User: Which surface of head closure protein Hc1 does this minibinder cover?
Target: MAKYDYAGAEKRARKQIDRYGTKYEGVRPAYVYRDESGKEVKVPQGTVSAVGLPVDFGFAEYQNLGVSVGDVKFICYSDDVLKVGDRFTLLGKTFRIKDPRPVAPGGSTIVYRCHMTGV
Starting binder: QSVFDRAPDMGQKLQDAGNATREEMEEMAIEVQEIAKELKAEGSKRAQVAKDFLNLMFDIAWLEFRARENQ

This is the structural model for those sequences.
Amino acid sequence: MAKYDYAGAEKRARKQIDRYGTKYEGVRPAYVYRDESGKEVKVPQGTVSAVGLPVDFGFAEYQNLGVSVGDVKFICYSDDVLKVGDRFTLLGKTFRIKDPRPVAPGGSTIVYRCHMTGV
Amino acid sequence: QSVFDRAPDMGQKLQDAGNATREEMEEMAIEVQEIAKELKAEGSKRAQVAKDFLNLMFDIAWLEFRARENQ
């Protein structure tokens, strides 16, 4: 039997994120890809935003998740769909999302637990 | 005990962890990782949802723990 209160969990998570965090404006780098016909498509630099905060990884997480020295968790929520490569300046340093690790129990992301690595 | 019972039990333990030491939080991190691995291996949509919920509960508890450590 499911014993989870997803609405309560989302509300608690947002409360703590709002309490300890702030709004961040980030950058989605420009990139180029080939479509199905082989045509080069250039996607210009974009912007993303999130409300959240950086938090250190714990020792157990460090050992088990492939965490490099200097990596942080970025615990956040966003109206944007956050992706690998999105950049945020946290603690005065530029980080990129290595893994956004979204929480999406009903198919909609309620929180991200981003693994951030230095650029 | 079924992993579908162990996951919400662990979620409750995390919710009750307001006075946990760093050592206790790190032990809970290991337990969460083991339960999440079992949920991933079970592979159903129900297991994916349980895993996502458990991981969220852990990260909230971790954030609260780091806050009381005055990070």

Expert: It covers a mostly nonpolar patch, including the target's Ala13, Tyr20, Leu53, Val55, Ile75 and Val103, bordered by Arg12, Asp56, Lys73 and Arg113. The binder's third helix supplies most contacts. All structures and binding outcomes here are computed predictions, with no measurements behind them.

User: The binder's Asp5 grazes target Lys3, while its Glu64 forms a salt bridge with Arg12 and a hydrogen bond with Gln16. Would D5Y+E64Q help or hurt?

Expert: Hurt badly, by prediction: no reliable bound arrangement emerges. Losing the charge opposite Arg12 may matter, but the two changes can't be separated.

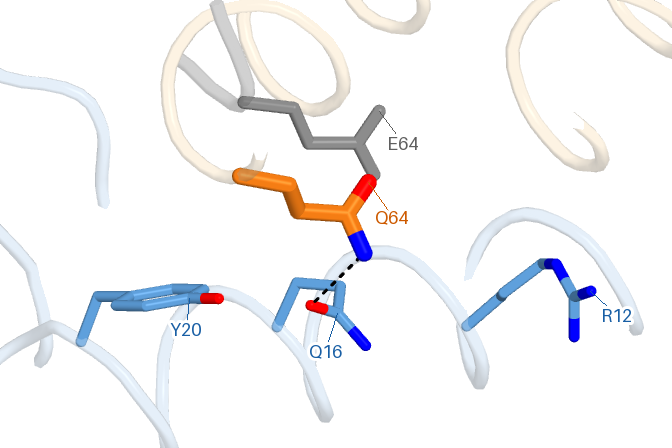
E64Q near Arg12, Gln16 and Tyr20, with the old side chain gray, the new one orange and target residues blue. In every panel, a dashed line is a polar contact in that particular model; only those that persist from model to model count as bonds in the text.

User: Pro8 touches the target's Lys3 and Tyr4, Ile60 its Arg12 and Ala13, and Leu63 its Tyr20, Leu53 and Ile75. Is P8L+I60V+L63M a stronger binder?

Expert: No, it's predicted to bind about as well. Leu8 keeps the same partners, Val60 meets Ala13 and Gln16, and Met63 meets Gln16, Leu53 and Val55. These sites seem to tolerate modest nonpolar swaps.

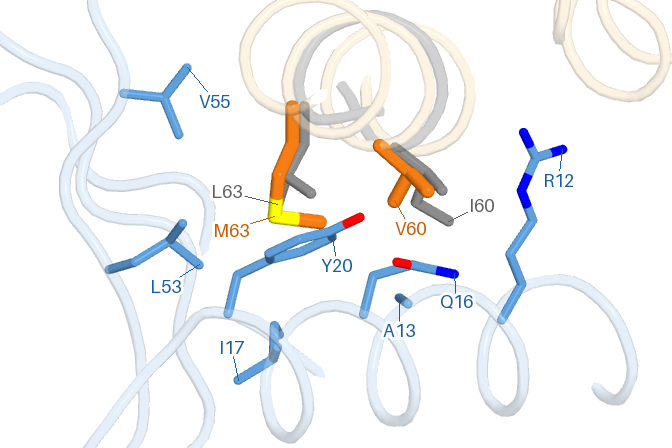
L63M and I60V near target Ala13, Gln16, Leu53 and Val55.

User: Asn55 rests on the target's Arg113; Arg66 lies against its Val55 and pairs with Asp56. Is N55L+R66E worth synthesizing for tighter binding?

Expert: No, the prediction is weaker binding. Leu55 still meets Arg113, but Glu66 has no lasting partner, plausibly because Asp56 repels it.

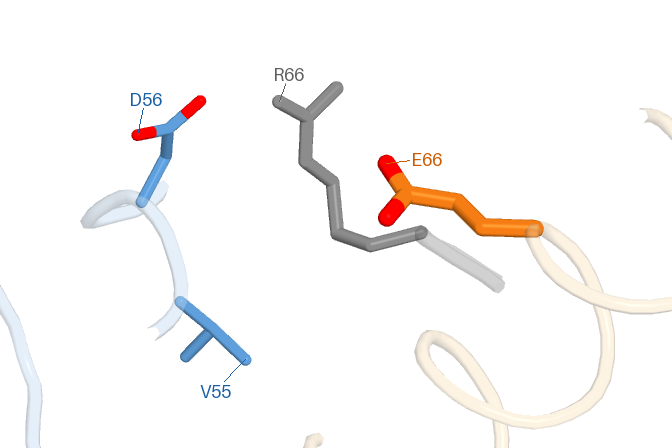
R66E beside target Val55 and Asp56.

User: Gln33 hydrogen-bonds to the target's Asn64, and Ala67 sits against its Tyr20. Would Q33Y+A67S help or hurt?

Expert: It's predicted to hurt greatly, leaving no dependable complex. Tyrosine may crowd Asn64, or serine may suit the aromatic ring poorly.

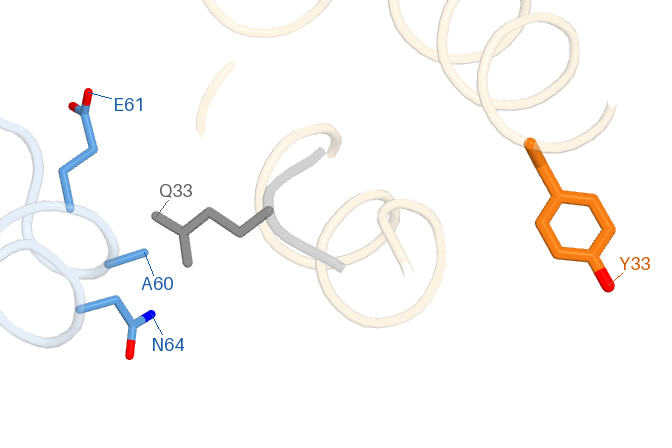
Q33Y near target Ala60, Glu61 and Asn64, with the variant laid onto the earlier pose.

User: Is E64F, replacing the glutamate that engages the target's Arg12 and Gln16, a stronger binder?

Expert: No, it's predicted to be far weaker, with no convincing placement. A bulky ring can make neither the salt bridge nor the hydrogen bond, so this spot appears to favor glutamate.

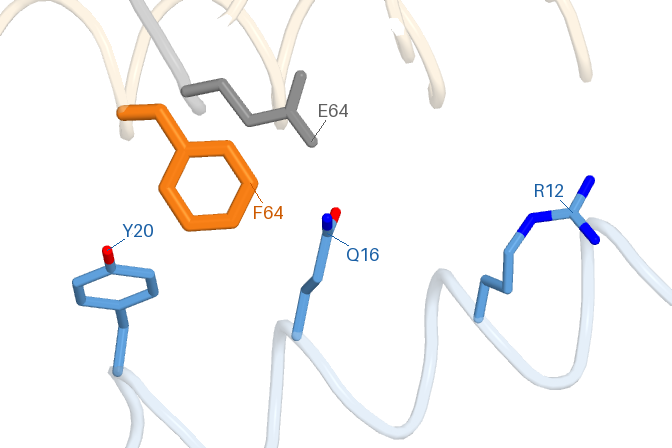
E64F near target Arg12, Gln16 and Tyr20.

User: Is I60K worth making? Ile60 nestles against the target's Arg12 and Ala13.

Expert: No, predicted binding is much worse, and the binder finds no trustworthy position. Lysine would probably bury a positive charge right beside Arg12.

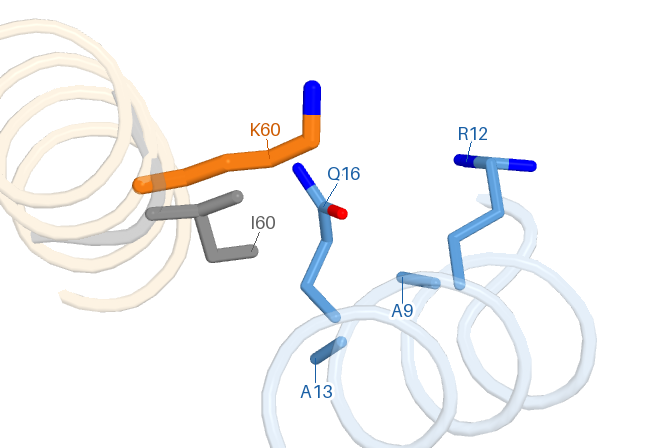
I60K near target Ala9, Arg12, Ala13 and Gln16.

User: Ile30 brushes the target's Ala60, Val49 touches its Tyr6, and Ile60 its Arg12 and Ala13. Would I30R+V49M+I60A help or hurt?

Expert: Hurt, in the prediction. Arg30 remains peripheral, while Met49 adds a backbone hydrogen bond to Tyr6 and reaches Pro105. The binder's new Ala60 keeps its neighbors but may underfill the space, though the blame could lie elsewhere.

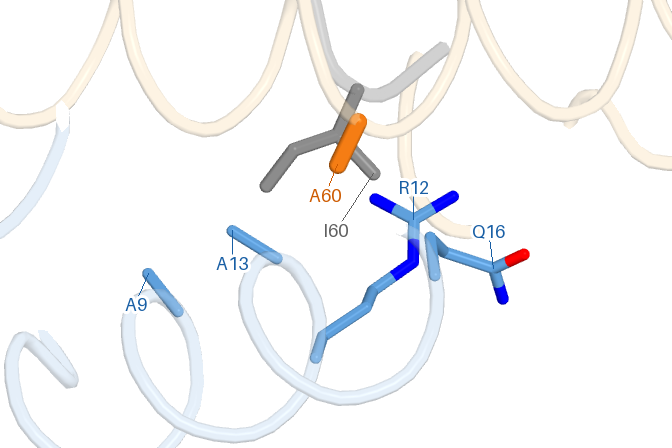
I60A near target Ala9, Arg12, Ala13 and Gln16.

User: Is N55L alone a stronger binder? Asn55 leans on the target's Arg113.

Expert: Yes, it's predicted to be stronger and becomes the current lead. Leucine likely suits the nonpolar stem of Arg113, and the binder's Phe53, Leu56 and Met57 gain contact with Pro105, Ala13 and Ala9, respectively. This points to R66E as the liability in the earlier pair.

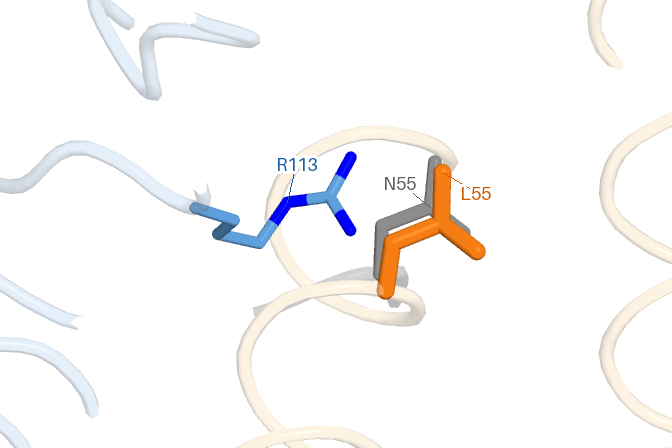
N55L beside target Arg113.

User: The binder's Leu14 has no persistent target contact. Is L14V worth synthesizing?

Expert: No, it's expected to bind far worse. Val14 doesn't reach the target either, yet binder contacts with Pro105 and Ala13 disappear. The cause is unclear; leucine may brace the binder's own helices.

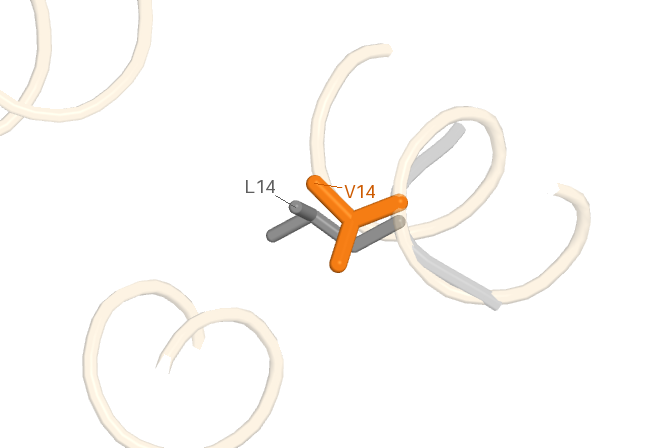
L14V, with no target residue close enough to draw.

User: Glu26 lies against the target's Gly58 and Phe59 and hydrogen-bonds to the backbone of Phe59 and Ala60. The binder's Phe58 touches Glu61. Would E26F+F58Y help or hurt?

Expert: Hurt considerably, as modelled. Neither new residue holds a contact, and the binder shifts. Phenylalanine cannot accept those backbone hydrogen bonds, a likely contributor.

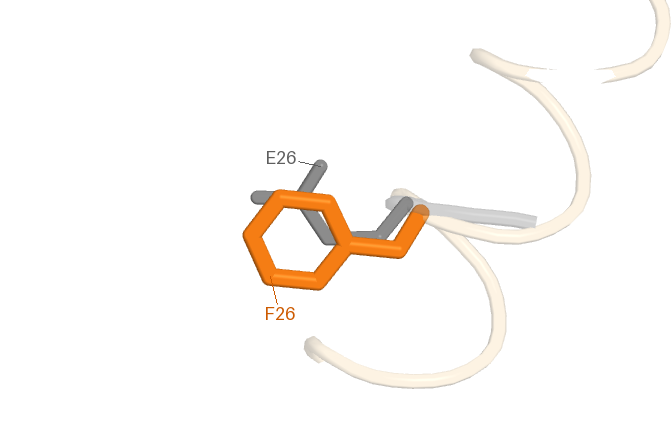
E26F, with the old binder laid onto the new pose and no target residue within range.

User: Met57 rests on the target's Ala9. Is M57Q a stronger binder?

Expert: No, predicted binding is weaker. Gln57 only skims Arg12, suggesting that a polar amide is a poor substitute for methionine against the methyl group of Ala9.

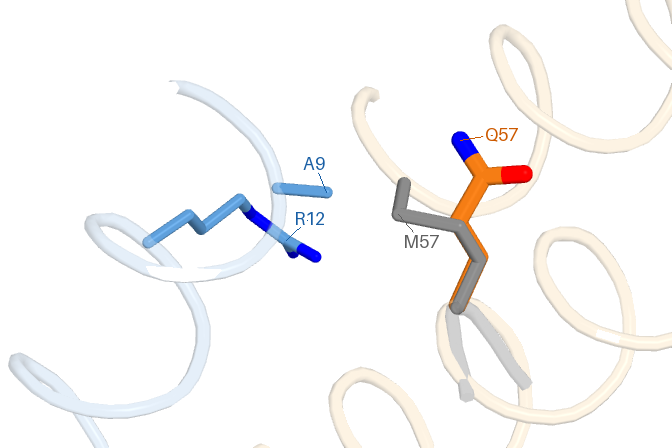
M57Q near target Ala9 and Arg12.

User: Phe53 contacts the target's Tyr4, Tyr6, Ala9, Pro105 and Ile110; Leu63 contacts its Tyr20, Val55 and Ile75. Is F53M+L63I worth making?

Expert: Yes, likely worth it: predicted binding improves, making this the current lead. Met53 keeps just Tyr6 and Pro105, while Ile63 adds Leu53 to its partners. Fit may matter more than bulk, though neither change can be credited alone.

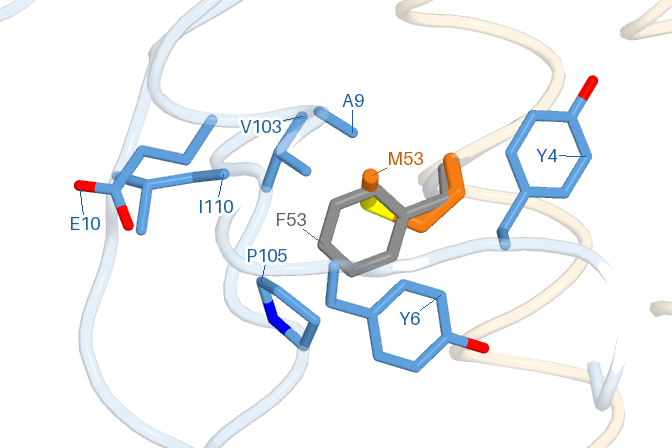
F53M amid target Tyr4, Tyr6, Ala9, Pro105 and Ile110.

User: Gly11 barely reaches the target's Tyr4, and Glu26 grips the backbone of its Phe59 and Ala60. Would G11Y+E26D help or hurt?

Expert: Hurt, the prediction says. Tyr11 gains a hydrogen bond to Arg12, but Asp26 loses hold of the target. Aspartate keeps the charge yet is probably too short.

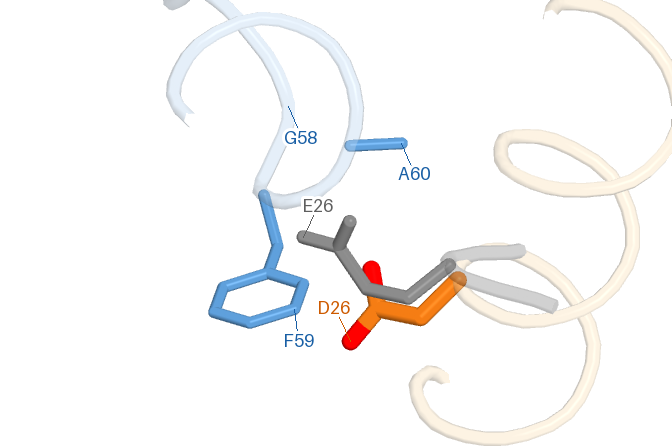
E26D near target Gly58, Phe59 and Ala60.

User: Gln15 grazes the target's Arg12, Glu26 holds that same backbone, and Ala50 touches its Met1. Is Q15P+E26K+A50I a stronger binder?

Expert: No, it's modelled as weaker. Pro15 and Ile50 hardly engage, Lys26 has no stable partner, and the binder's Trp62 loses its hydrogen bonds to Asp56. Lysine cannot accept bonds from backbone amides, and proline may also disturb the first helix.

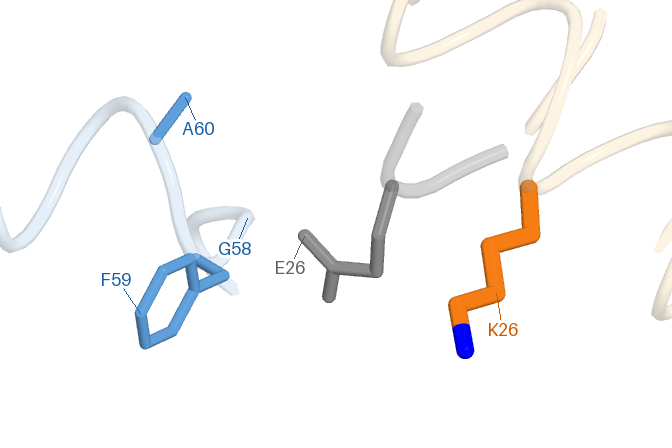
E26K near target Gly58, Phe59 and Ala60.

User: Met57 now touches the target's Tyr4, Phe58 skims its Glu61 and Lys73, and Arg66 engages its Val55 and Asp56. Is M57Y+F58I+R66H worth synthesizing?

Expert: No, it's predicted to bind much worse. The binder sits differently, with Tyr57 hydrogen-bonded to Lys73, His66 against Tyr4 and Ile58 unengaged. Losing the Asp56 salt bridge is one plausible cause.

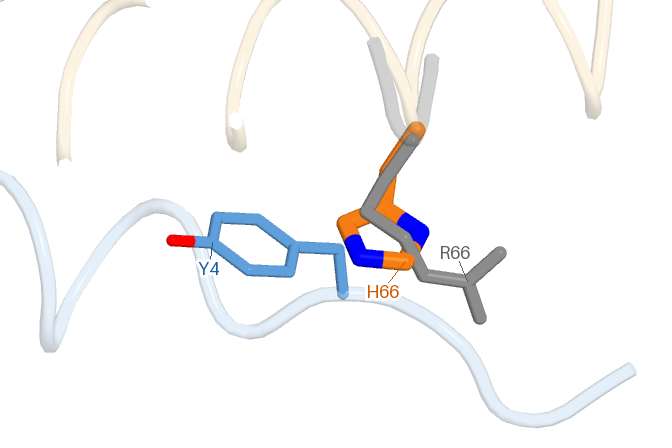
R66H near target Tyr4, with the old binder laid onto the new pose.

User: Asp5 has no regular partner, Gln15 grazes the target's Arg12, and Ala29 brushes its Ala60. Would D5E+Q15E+A29S help or hurt?

Expert: Help, by prediction, so all three join the current lead. Glu15 forms a salt bridge with Arg12, while Glu5 stays free and Ser29 barely meets Ala60 and Glu61. The new charge pair is the likeliest explanation, but it isn't tested alone.

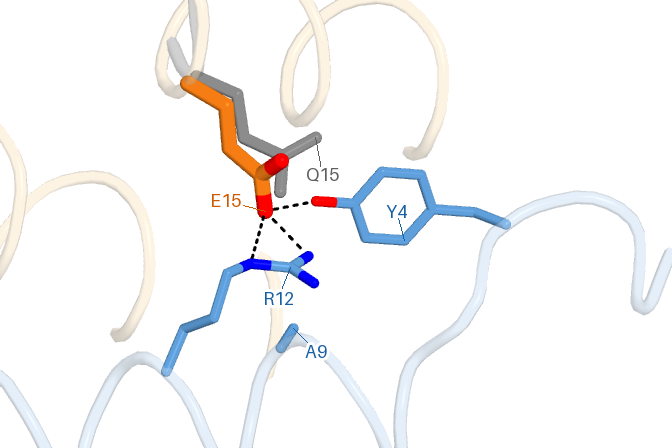
Q15E near target Tyr4, Ala9 and Arg12.

User: Ile30 lightly touches the target's Ala60, and Val49 now sits on its Pro105. Is I30F+V49N a stronger binder?

Expert: No, it's expected to be weaker. Phe30 settles against Phe59 and Ala60, and Asn49 hydrogen-bonds to the backbone of Pro105. However, the binder's Glu26 loses its bond to Ala60, so the new ring may be displacing a more useful contact.

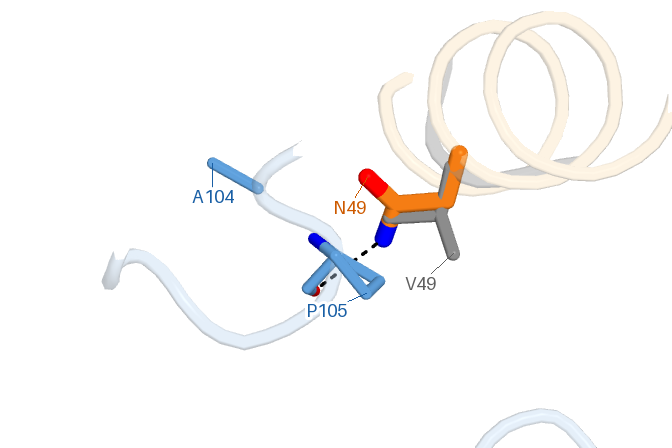
V49N beside target Ala104 and Pro105.

User: Gln33 now just brushes the target's Glu61, Asn64 and Leu65. Trp62 covers its Val55 and Gly58 and hydrogen-bonds to Asp56. Is Q33H+W62R worth making?

Expert: Probably not; predicted binding looks unchanged. His33 makes no lasting contact, Arg62 scarcely reaches Asp56, and the binder shifts, loosening its Glu26. New contacts with the target's Ala2, Tyr4 and Gln16 may compensate.

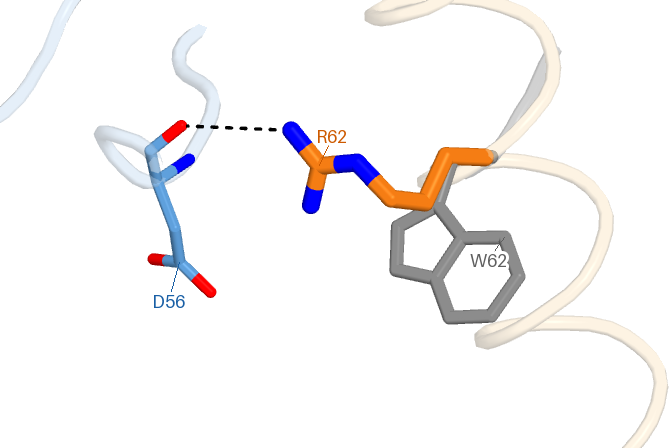
W62R near target Asp56, with the old binder laid onto the new pose.

User: Glu15 pairs with the target's Arg12, Ile63 meets its Tyr20, Leu53, Val55 and Ile75, and Glu64 hydrogen-bonds to Gln16 and touches Tyr20. Would E15D+I63M+E64M help or hurt?

Expert: Hurt, according to the prediction. Asp15 keeps the salt bridge and adds a hydrogen bond to Tyr4, but Met63 gives up Tyr20 and Ile75, and Met64 touches Gln16 without hydrogen bonding. Either loss could be responsible.

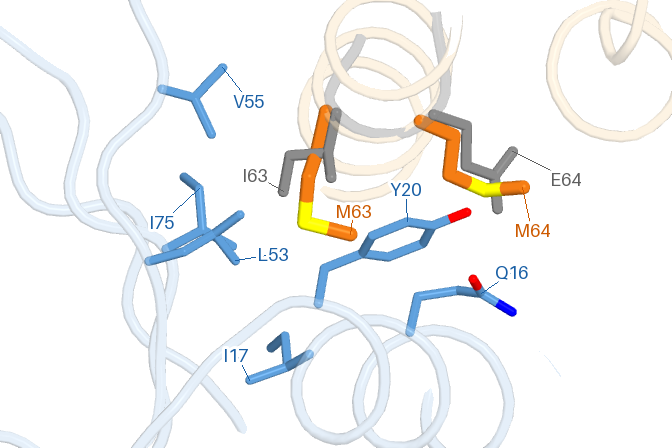
I63M and E64M near target Gln16, Tyr20, Leu53, Val55 and Ile75.

User: Which design comes out best overall?

Expert: The one carrying D5E+Q15E+A29S+F53M+N55L+L63I. It has a confidently modelled interface and is predicted to bind far better than the start.
Final binder: QSVFERAPDMGQKLEDAGNATREEMEEMSIEVQEIAKELKAEGSKRAQVAKDMLLLMFDIAWIEFRARENQ

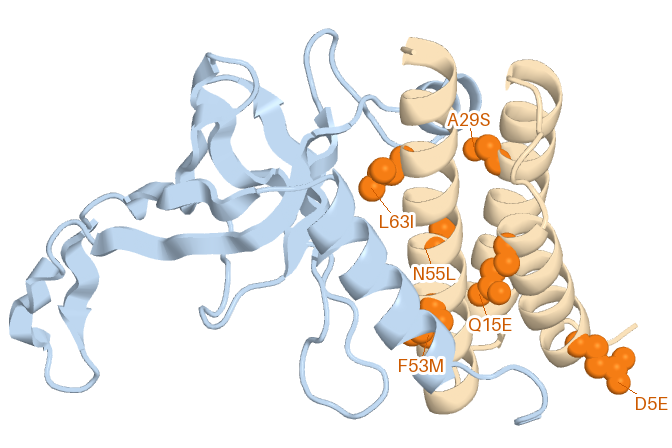
The final complex, with the target pale blue, the binder pale orange and changed side chains as orange spheres.

User: So what does this target want from a binder?

Expert: The predictions favor a nonpolar face on the third helix: binder Leu55 against Arg113, Met57 against Ala9, Ile60 or perhaps valine against Ala13, and Ile63 among Tyr20, Leu53, Val55 and Ile75. Met53, which arrives together with Ile63, covers Tyr6 and Pro105.

Around that face, they favor matched polar partners: binder Glu26 for the backbone of Phe59 and Ala60, Glu64 for Gln16, Arg66 for Asp56 and probably Glu15 for Arg12. The binder's Leu56, against Val103 and Val111, and Asp59, paired with Lys73 and Arg113, are central too, though never varied.

The predictions argue against lysine at binder position 60, glutamine at 57, an aromatic ring at 64 and an acid at 66. Every variant replacing Glu26 also fares worse, albeit alongside other changes. Avoid trimming Leu14 as well, even though it makes no steady contact with the target.